# Recognition of a DUF1902 protein by an antibody Fv

The target was a DUF1902 domain-containing protein from the Burkholderia cepacia complex, possibly a single domain of it. All structures and binding outcomes described here were computed, not measured.

Target sequence: MGHDRASLVKVTIKREDGMLFAKSADLEGLFVCAATNEQLSKRLMQAIAKLASFTSGVEVRVDPVLEGGATASDRPIDKFIVHYAAA

Starting Fv: VH: QVHLVQSGAEVKKPGASVKVSCKASGYNLLLGVIHWVRQAPGQRLEWMGWILPSFRTTRYSQKFQDRVTITRDTSASTAYMELSSLRSEDTAVYYCALSRIEGDDQIIDIWGQGTMVTVSS VL: DIVMTQSPDSLAVSLGERATINCKSSQNLLYSKNGKYYLAWYQQKPGQPPKLLFYWASTRASGVPDRFSGSGSGTDFTLTISSLQAEDVAVYYCHQSNITPYTFGGGTKVEIK

Here is the predicted structure of the unmutated complex.
Amino acid sequence: MGHDRASLVKVTIKREDGMLFAKSADLEGLFVCAATNEQLSKRLMQAIAKLASFTSGVEVRVDPVLEGGATASDRPIDKFIVHYAAA
Amino acid sequence: QVHLVQSGAEVKKPGASVKVSCKASGYNLLLGVIHWVRQAPGQRLEWMGWILPSFRTTRYSQKFQDRVTITRDTSASTAYMELSSLRSEDTAVYYCALSRIEGDDQIIDIWGQGTMVTVSS
Amino acid sequence: DIVMTQSPDSLAVSLGERATINCKSSQNLLYSKNGKYYLAWYQQKPGQPPKLLFYWASTRASGVPDRFSGSGSGTDFTLTISSLQAEDVAVYYCHQSNITPYTFGGGTKVEIK
Repeated sequence: MGHDRASLVKVTIKREDGMLFAKSADLEGLFVCAATNEQLSKRLMQAIAKLASFTSGVEVRVDPVLEGGATASDRPIDKFIVHYAAA
Repeated sequence: QVHLVQSGAEVKKPGASVKVSCKASGYNLLLGVIHWVRQAPGQRLEWMGWILPSFRTTRYSQKFQDRVTITRDTSASTAYMELSSLRSEDTAVYYCALSRIEGDDQIIDIWGQGTMVTVSS
Repeated sequence: DIVMTQSPDSLAVSLGERATINCKSSQNLLYSKNGKYYLAWYQQKPGQPPKLLFYWASTRASGVPDRFSGSGSGTDFTLTISSLQAEDVAVYYCHQSNITPYTFGGGTKVEIK
């Protein structure tokens, strides 16, 4: 019987040639690009969930960290809380 | 700079319930795991359960599963532990404690000051 | 449940001498996914909450004096105070957070002889 774990995935985001590129030292292999902050955040949540579930072998939920009342459209979300469900 | 401040001491009769609050300052509660741990006089520490506030996920020690409820109010930066059907053996100091997810979600490093709950007839 | 057994129950040590506290768990505390032992040590003085000394068996928490050391692996762990100081009089607890319910040892009371 396992037990729940949680982790923080911090993302480094760079803009180059009108595109946003994201990677993370907290989740090896994460690489995402997008044209807008909103698109990037959506793709990041999907990619983080998929990669984390694959490597851990359990169901994963991902939530953005929304600081200071900011929305995804205001600035790119660069922190995500990952919940690894008990097996 | 991270502080957990708990509500004041309580005196209860057997069969009643108690609800202890734990206010976090200097830390975004959504990035934490809040544990509840109690210590009866002269006894070892006893883990009761935790809440992951970002997902409202809770886990309880089987010993307390039927009587404990851990909740949170994110807007008030506060977690709560409610223990029902109190007995004299529930007399203890109740601690809230924090694990910071950016470090390790299973390492308790910040503790509240404790709340004495006395259950007597 | 993982049973945490500390020895001794109490310990009287002269100032400046070595204090050694042992902790044994009923199961291995290794979390295979990250290679860490989820064994922590806490110091508790009367009327105060516990204070974290070590986590992952041997990693020192911030602000903990160099005279404290944590070691061990598997099921056997040790906290050592190389040169006991007056402020080290306390009860010491080992704690596992590998498998719920998380459990604490019975404590070791350290006193000055």

Residues are numbered sequentially along each chain. Binder residues are marked VH or VL, and each candidate was compared with the parent sequence, the best design up to that point.

The starting Fv lay across the target's N-terminal segment and neighbouring strands. In CDR-H3, VH Ile101 rested against target Ala6, Ser7 and Leu8, while VH Asp105 hydrogen-bonded to the Ala6 backbone. In CDR-H2, VH Arg59 formed a salt bridge with target Asp4, and VH Leu52, Ser54 and Phe55 covered a patch including target Ile81 and His83. VL contacted target His3, Arg5 and Ser56.

## Candidate 1

VH p.Ile101Val was predicted to bind much more weakly. Isoleucine had covered the target strand from Ala6 to Leu8, and with valine no reliable pose emerged. Valine is one methylene shorter, suggesting that reach mattered here.

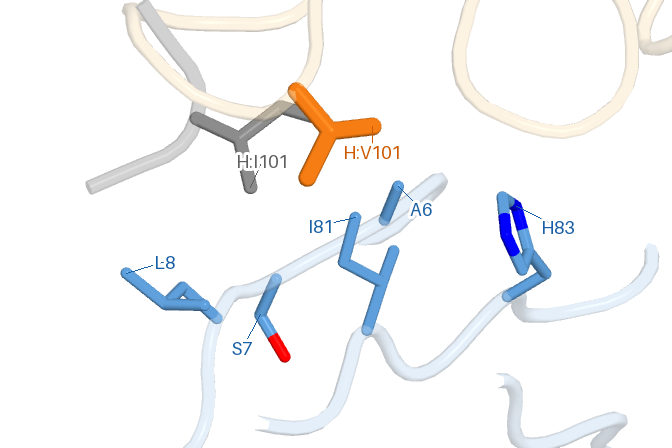
VH p.Ile101Val beside target Ala6, Ser7 and Leu8, with the old side chain gray, the new one orange and target residues blue. Dashes in these pictures mark polar contacts in a single prediction; only those that persist from model to model count as bonds in the text.

## Candidate 2

The combination VH p.Leu52Ile + p.Ser54Glu + p.Arg59Ala was predicted to be very harmful. The complex could not be placed with confidence. Alanine could not replace the salt bridge to target Asp4, and glutamate brought negative charge near target Asp63, but neither effect was isolated.

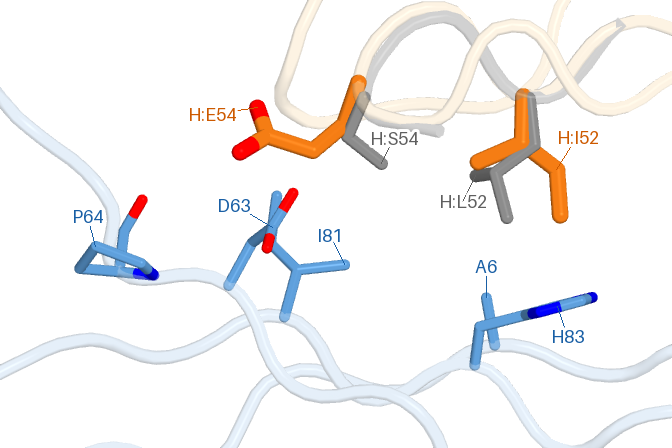
VH p.Leu52Ile + p.Ser54Glu laid onto the earlier pose, near target Ala6, Asp63, Ile81 and His83.

## Candidate 3

With VH p.Arg59His alone, predicted binding was far weaker. No dependable pose remained. Histidine is shorter than arginine and mostly neutral, so it probably could not sustain the ion pair with target Asp4.

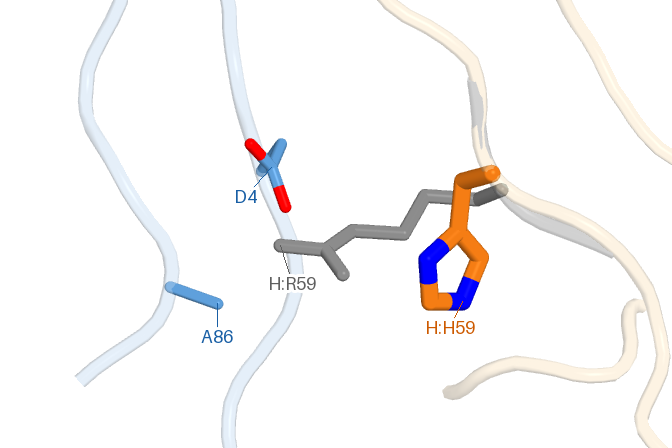
VH p.Arg59His laid onto the earlier pose, near target Asp4 and Ala86.

## Candidate 4

VH p.Phe55Tyr + VL p.Ser97Gly + VL p.Ile99Leu was predicted to bind more weakly. The phenylalanine had lain against target Arg61 to Asp63, Ile81 and His83, whereas the two VL residues only grazed the N-terminal segment. An added hydroxyl or a more flexible CDR-L3 might have been responsible, but the pose was too uncertain to tell.

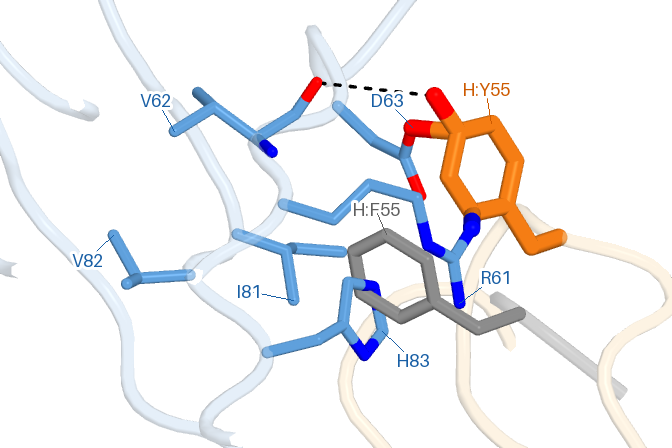
VH p.Phe55Tyr beside target Arg61, Asp63, Ile81 and His83.

## Candidate 5

Tighter binding was predicted for VH p.Leu52Met + VH p.Asp105Ser + VL p.Ile99Arg, which became the parent sequence. The flexible methionine contacted target Asp4 and Arg5, where leucine had met Ala6 and His83. Serine gave up packing on Arg5 but kept the hydrogen bond to the Ala6 backbone, showing that this bond needed no charge. The new arginine merely brushed target Ala87.

Elsewhere, VH Pro53 gained contact with target Ile81, and VL Lys33 lost its bond to target Ser56. No single substitution could be credited.

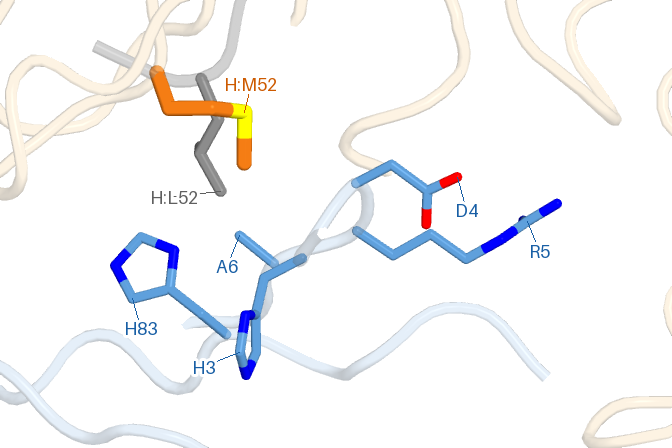
VH p.Leu52Met among target Asp4, Arg5, Ala6 and His83.

## Candidate 6

VH p.Leu30Val + VH p.Phe55Met + VL p.Arg99Ile was predicted to be helpful and was carried forward, restoring the original VL. VH residue 30 stayed at the fringe, near target Val65 and Ile81. Neither VH Met55 nor VL Ile99 made lasting contact, although the phenylalanine had packed against target Arg61, Asp63 and His83. VH Ile101 picked up target Ser7, while VH Ser54 left Asp63. These contacts did not readily explain the gain.

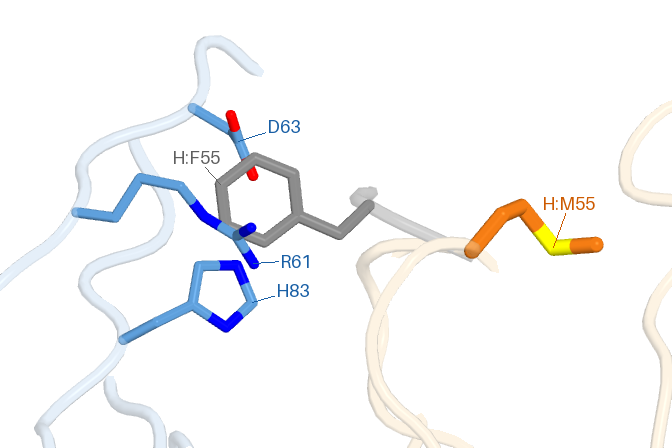
VH p.Phe55Met near target Arg61, Asp63 and His83.

## Candidate 7

VH p.Asn28Ser + VL p.Tyr31Phe + VL p.Lys33His was predicted to weaken binding. Local changes were modest: serine lost a glancing contact with target Val65, phenylalanine still lay against Arg5, and histidine skimmed Ser56 and Val58 as lysine had. However, VH Met52 came away from target Arg5 and VH Ile101 from Ile81, so the cost may have been indirect.

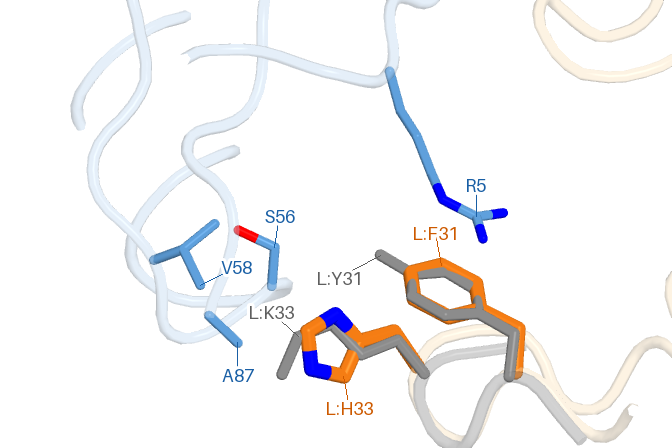
VL p.Tyr31Phe + p.Lys33His near target Arg5, Ser56 and Val58.

## Candidate 8

For VH p.Asn28Asp + p.Arg59Thr + p.Ile101Val, the prediction was weaker binding. Isoleucine had packed against target Ala6, Ser7, Leu8 and Ile81, but valine only grazed the first three, consistent with candidate 1. Aspartate made no stable contact. Threonine brushed target His3, replacing an arginine that in this parent had only lightly touched Gly2 and Asp4.

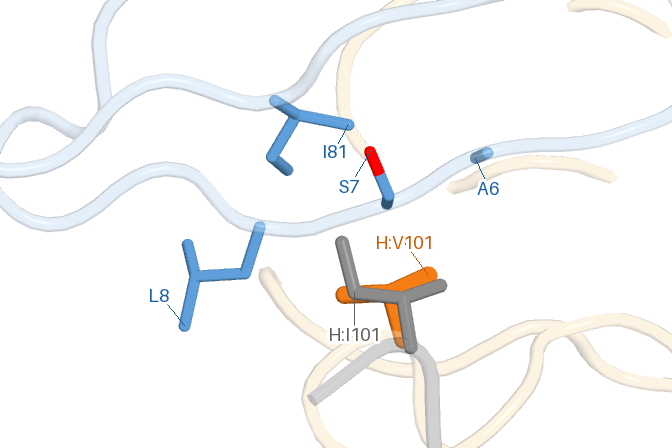
VH p.Ile101Val beside target Ala6, Ser7, Leu8 and Ile81.

## Candidate 9

The single substitution VH p.Ser54Asn was predicted to bind more tightly and became the parent sequence. Serine had made only passing contact with target Asp63 and His83. Asparagine hydrogen-bonded to the backbone of target Pro64 and Leu66 and packed against Ile81. Its longer side chain, with an amide that both donates and accepts hydrogen bonds, apparently suited this exposed main chain.

VH Met55 also settled against target Asp63 and Pro64, and VL Tyr38 against Arg5. In exchange, VH Leu31 lost target Ile81 and VH Met52 lost Arg5.

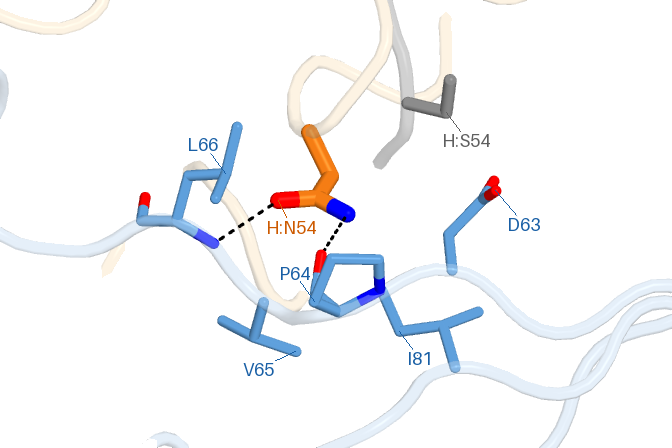
VH p.Ser54Asn near target Pro64, Leu66 and Ile81, with the old binder laid onto the new pose.

## Candidate 10

VH p.Asn54Leu + p.Ile101Phe + p.Gln106Trp was predicted to be severely harmful. No convincing complex formed. Leucine's side chain could not make asparagine's hydrogen bonds, and the two aromatic rings may have crowded the target strand from Arg5 to Leu8, where glutamine and isoleucine had fitted.

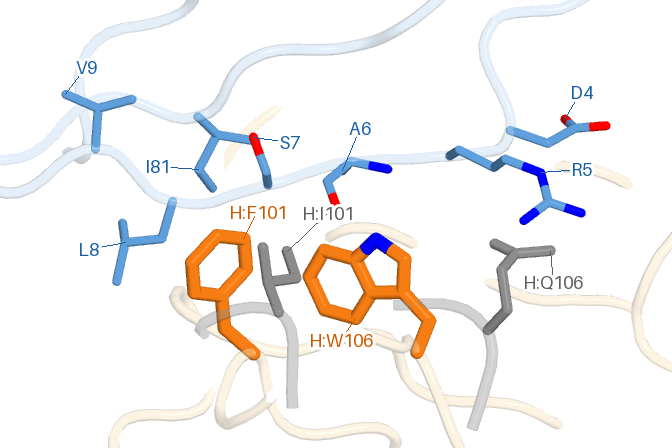
VH p.Ile101Phe + p.Gln106Trp laid onto the earlier pose, along target Arg5 to Leu8.

## Candidate 11

Weaker binding was predicted for VH p.Trp50Phe + VH p.Glu102Asp + VL p.Tyr38Phe. The smaller side chains kept their respective target partners, Asp4, Leu8 and Arg5. VH Met52 and Pro53 gained contacts, but VH Asn54 lost its packing on target Ile81, and VH Met55 left Asp63 and Pro64. The conservative substitutions may together have shifted CDR-H2 unfavorably.

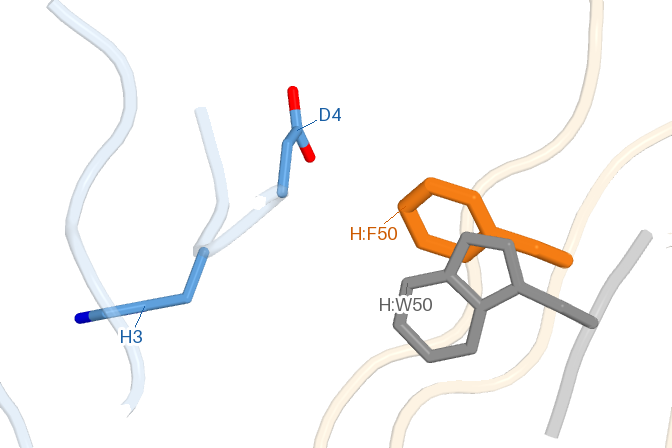
VH p.Trp50Phe beside target His3 and Asp4.

## Candidate 12

VH p.Ser105Glu + VL p.Tyr31Phe + VL p.Tyr38Asp was predicted to bind far more weakly. Aspartate formed a salt bridge with target Arg5, and phenylalanine still packed there. Yet glutamate lost serine's hold on target Ala6, VH Ile101 also left Ala6, VH Trp50 left Asp4, and VL Asn98 lost its backbone bond to Arg5. One new ion pair seemingly could not offset these losses.

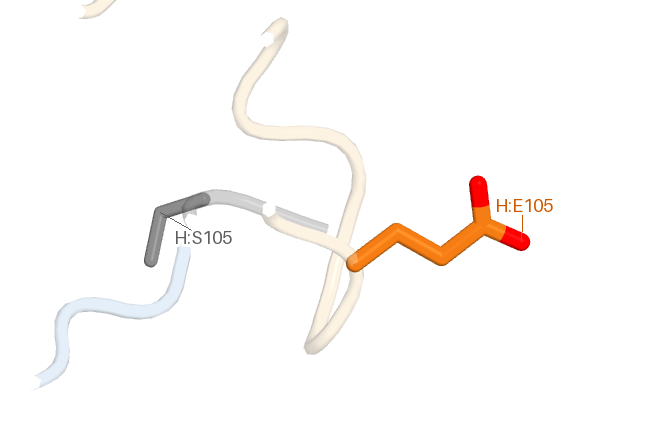
VH p.Ser105Glu with the old binder laid onto the new pose and no target residue close enough to draw.

## Candidate 13

On its own, VH p.Ser105Glu was predicted to be very harmful. Here glutamate kept both the backbone hydrogen bond and the packing at target Ala6. Around it, however, VH Trp50 lost target Asp4, VH Ile101 lost Ala6 and VL Tyr38 lost Arg5, while VH Val30 and Asn54 gained Val65. The longer, charged side chain probably disturbed its neighbours' fit to the N-terminal segment.

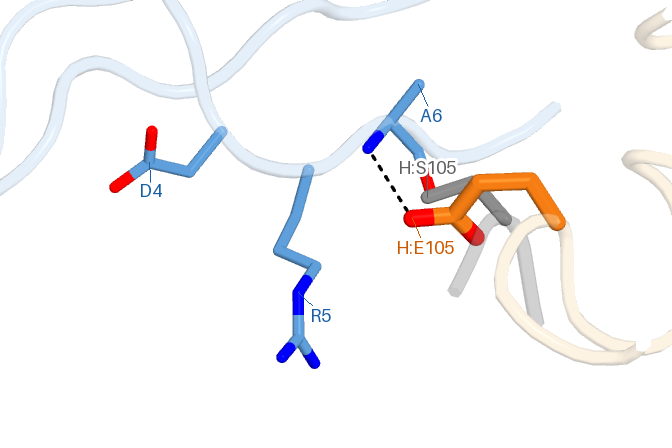
VH p.Ser105Glu beside target Asp4, Arg5 and Ala6.

## Candidate 14

VH p.Ile101Asn brought a steep fall in predicted binding. The pose became unreliable. A polar amide was presumably a poor replacement for hydrocarbon against the largely nonpolar patch of target Ala6, Leu8 and Ile81.

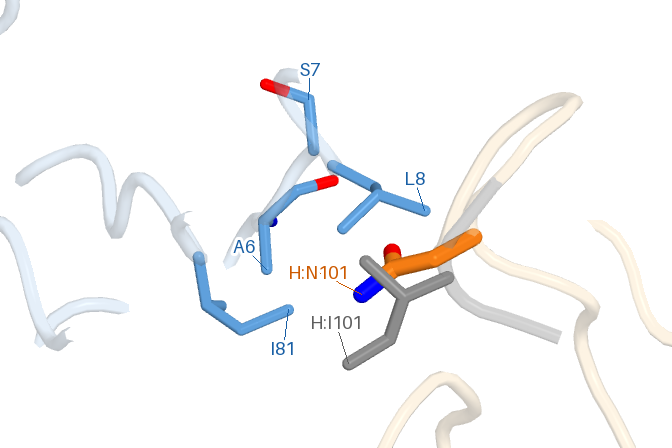
VH p.Ile101Asn beside target Ala6, Ser7, Leu8 and Ile81.

## Candidate 15

VH p.Asn54Ile + VH p.Ile101Tyr + VL p.Tyr31Ser was predicted to bind much more weakly. No trustworthy arrangement was found. The substitutions removed the amide bonded to target Pro64 and Leu66, put a bulky ring at the Leu8 patch and took away a ring beside Arg5. Any of these could have contributed.

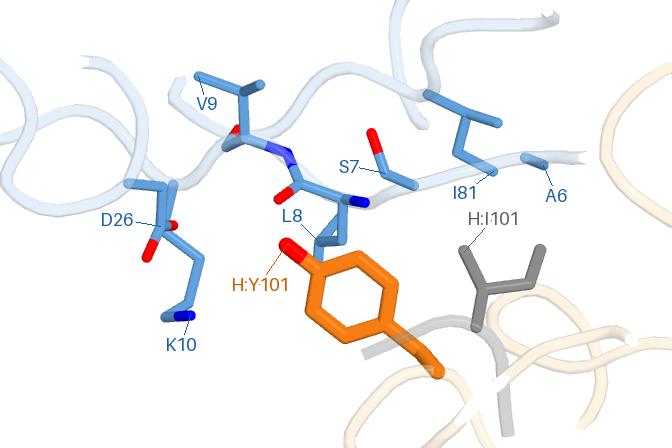
VH p.Ile101Tyr laid onto the earlier pose, near target Ala6, Leu8 and Ile81.

## Candidate 16

A large loss of binding was predicted for VH p.Ile101Thr + VL p.Lys33Met + VL p.Ser97Tyr. The Fv had no well-defined placement. Both VL positions had been marginal contacts, so the shorter, more polar threonine facing target Leu8 was the likeliest cause, though it was not tested alone.

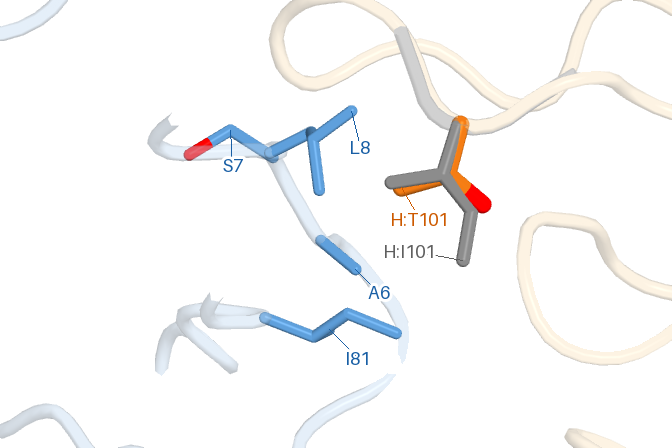
VH p.Ile101Thr laid onto the earlier pose, near target Ala6, Leu8 and Ile81.

## Candidate 17

VH p.Leu31Pro + VH p.Arg59Ile + VL p.Tyr102Gly was predicted to be strongly harmful. The binding mode was left unresolved. Isoleucine could not maintain this parent's salt bridge to target Asp4, and glycine removed a ring that had grazed the same residue. Proline may also have distorted CDR-H1, where leucine had met target Val65.

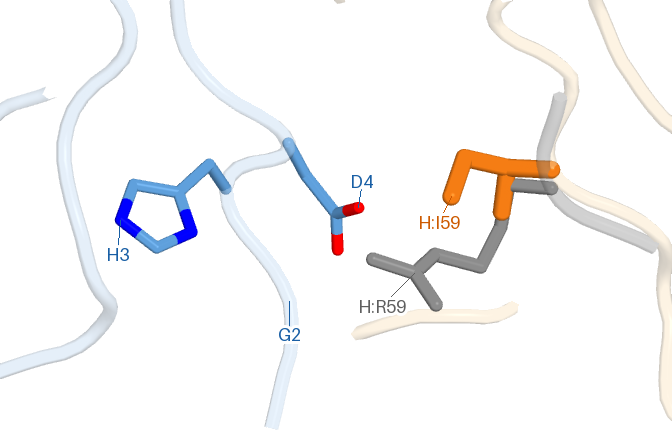
VH p.Arg59Ile laid onto the earlier pose, near target Gly2, His3 and Asp4.

## Candidate 18

VH p.Glu102Tyr + p.Ser105Trp + p.Gln106Asp was predicted to bind far more weakly. The original residues had contacted target Leu8, Ala6 and Arg5 respectively, and no credible pose survived their replacement. Tryptophan was plausibly too large for position 105, as glutamate had seemed to be.

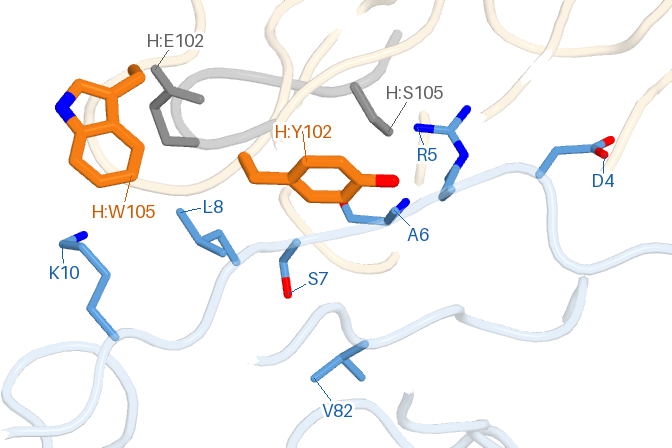
VH p.Glu102Tyr + p.Ser105Trp laid onto the earlier pose, along target Arg5 to Leu8.

## The final design and what the target favors

Candidate 9 was the best design overall, with a confidently modelled interface and much tighter predicted binding than the starting Fv. It carried VH p.Leu30Val + p.Leu52Met + p.Ser54Asn + p.Phe55Met + p.Asp105Ser, with VL unchanged.

Final Fv: VH: QVHLVQSGAEVKKPGASVKVSCKASGYNLVLGVIHWVRQAPGQRLEWMGWIMPNMRTTRYSQKFQDRVTITRDTSASTAYMELSSLRSEDTAVYYCALSRIEGDSQIIDIWGQGTMVTVSS VL: DIVMTQSPDSLAVSLGERATINCKSSQNLLYSKNGKYYLAWYQQKPGQPPKLLFYWASTRASGVPDRFSGSGSGTDFTLTISSLQAEDVAVYYCHQSNITPYTFGGGTKVEIK

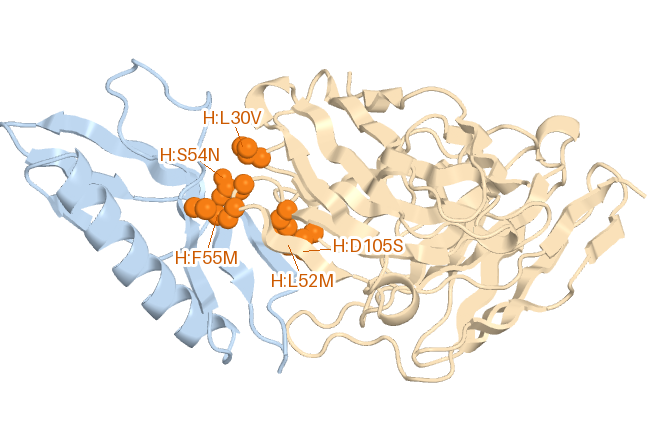
The final complex, with the target pale blue, the binder pale orange and side chains differing from the start as orange spheres.

The predictions favored a close fit along target Asp4 to Leu8. This meant isoleucine at VH 101 against Ala6, Leu8 and Ile81, a compact hydrogen-bonding residue such as serine at VH 105 for the Ala6 backbone, and a long cation, arginine, at VH 59 for Asp4. VH Trp50 flanked Asp4, while VH Gln106 and VL Tyr31, Tyr38 and Asn98 surrounded Arg5.

At the second patch, they favored asparagine at VH 54, bonding to the backbone of target Pro64 and Leu66. Methionines at VH 52 and 55 fitted against target Ala6 and the Asp63 to Leu66 stretch, although both arrived alongside other substitutions.

The predictions argued against shortening VH Ile101 or making it polar, replacing VH Arg59, and placing glutamate at VH 105. Aromatic rings at VH 101 or 105 and aliphatic residues at VH 54 also fared badly, though only tested in combinations.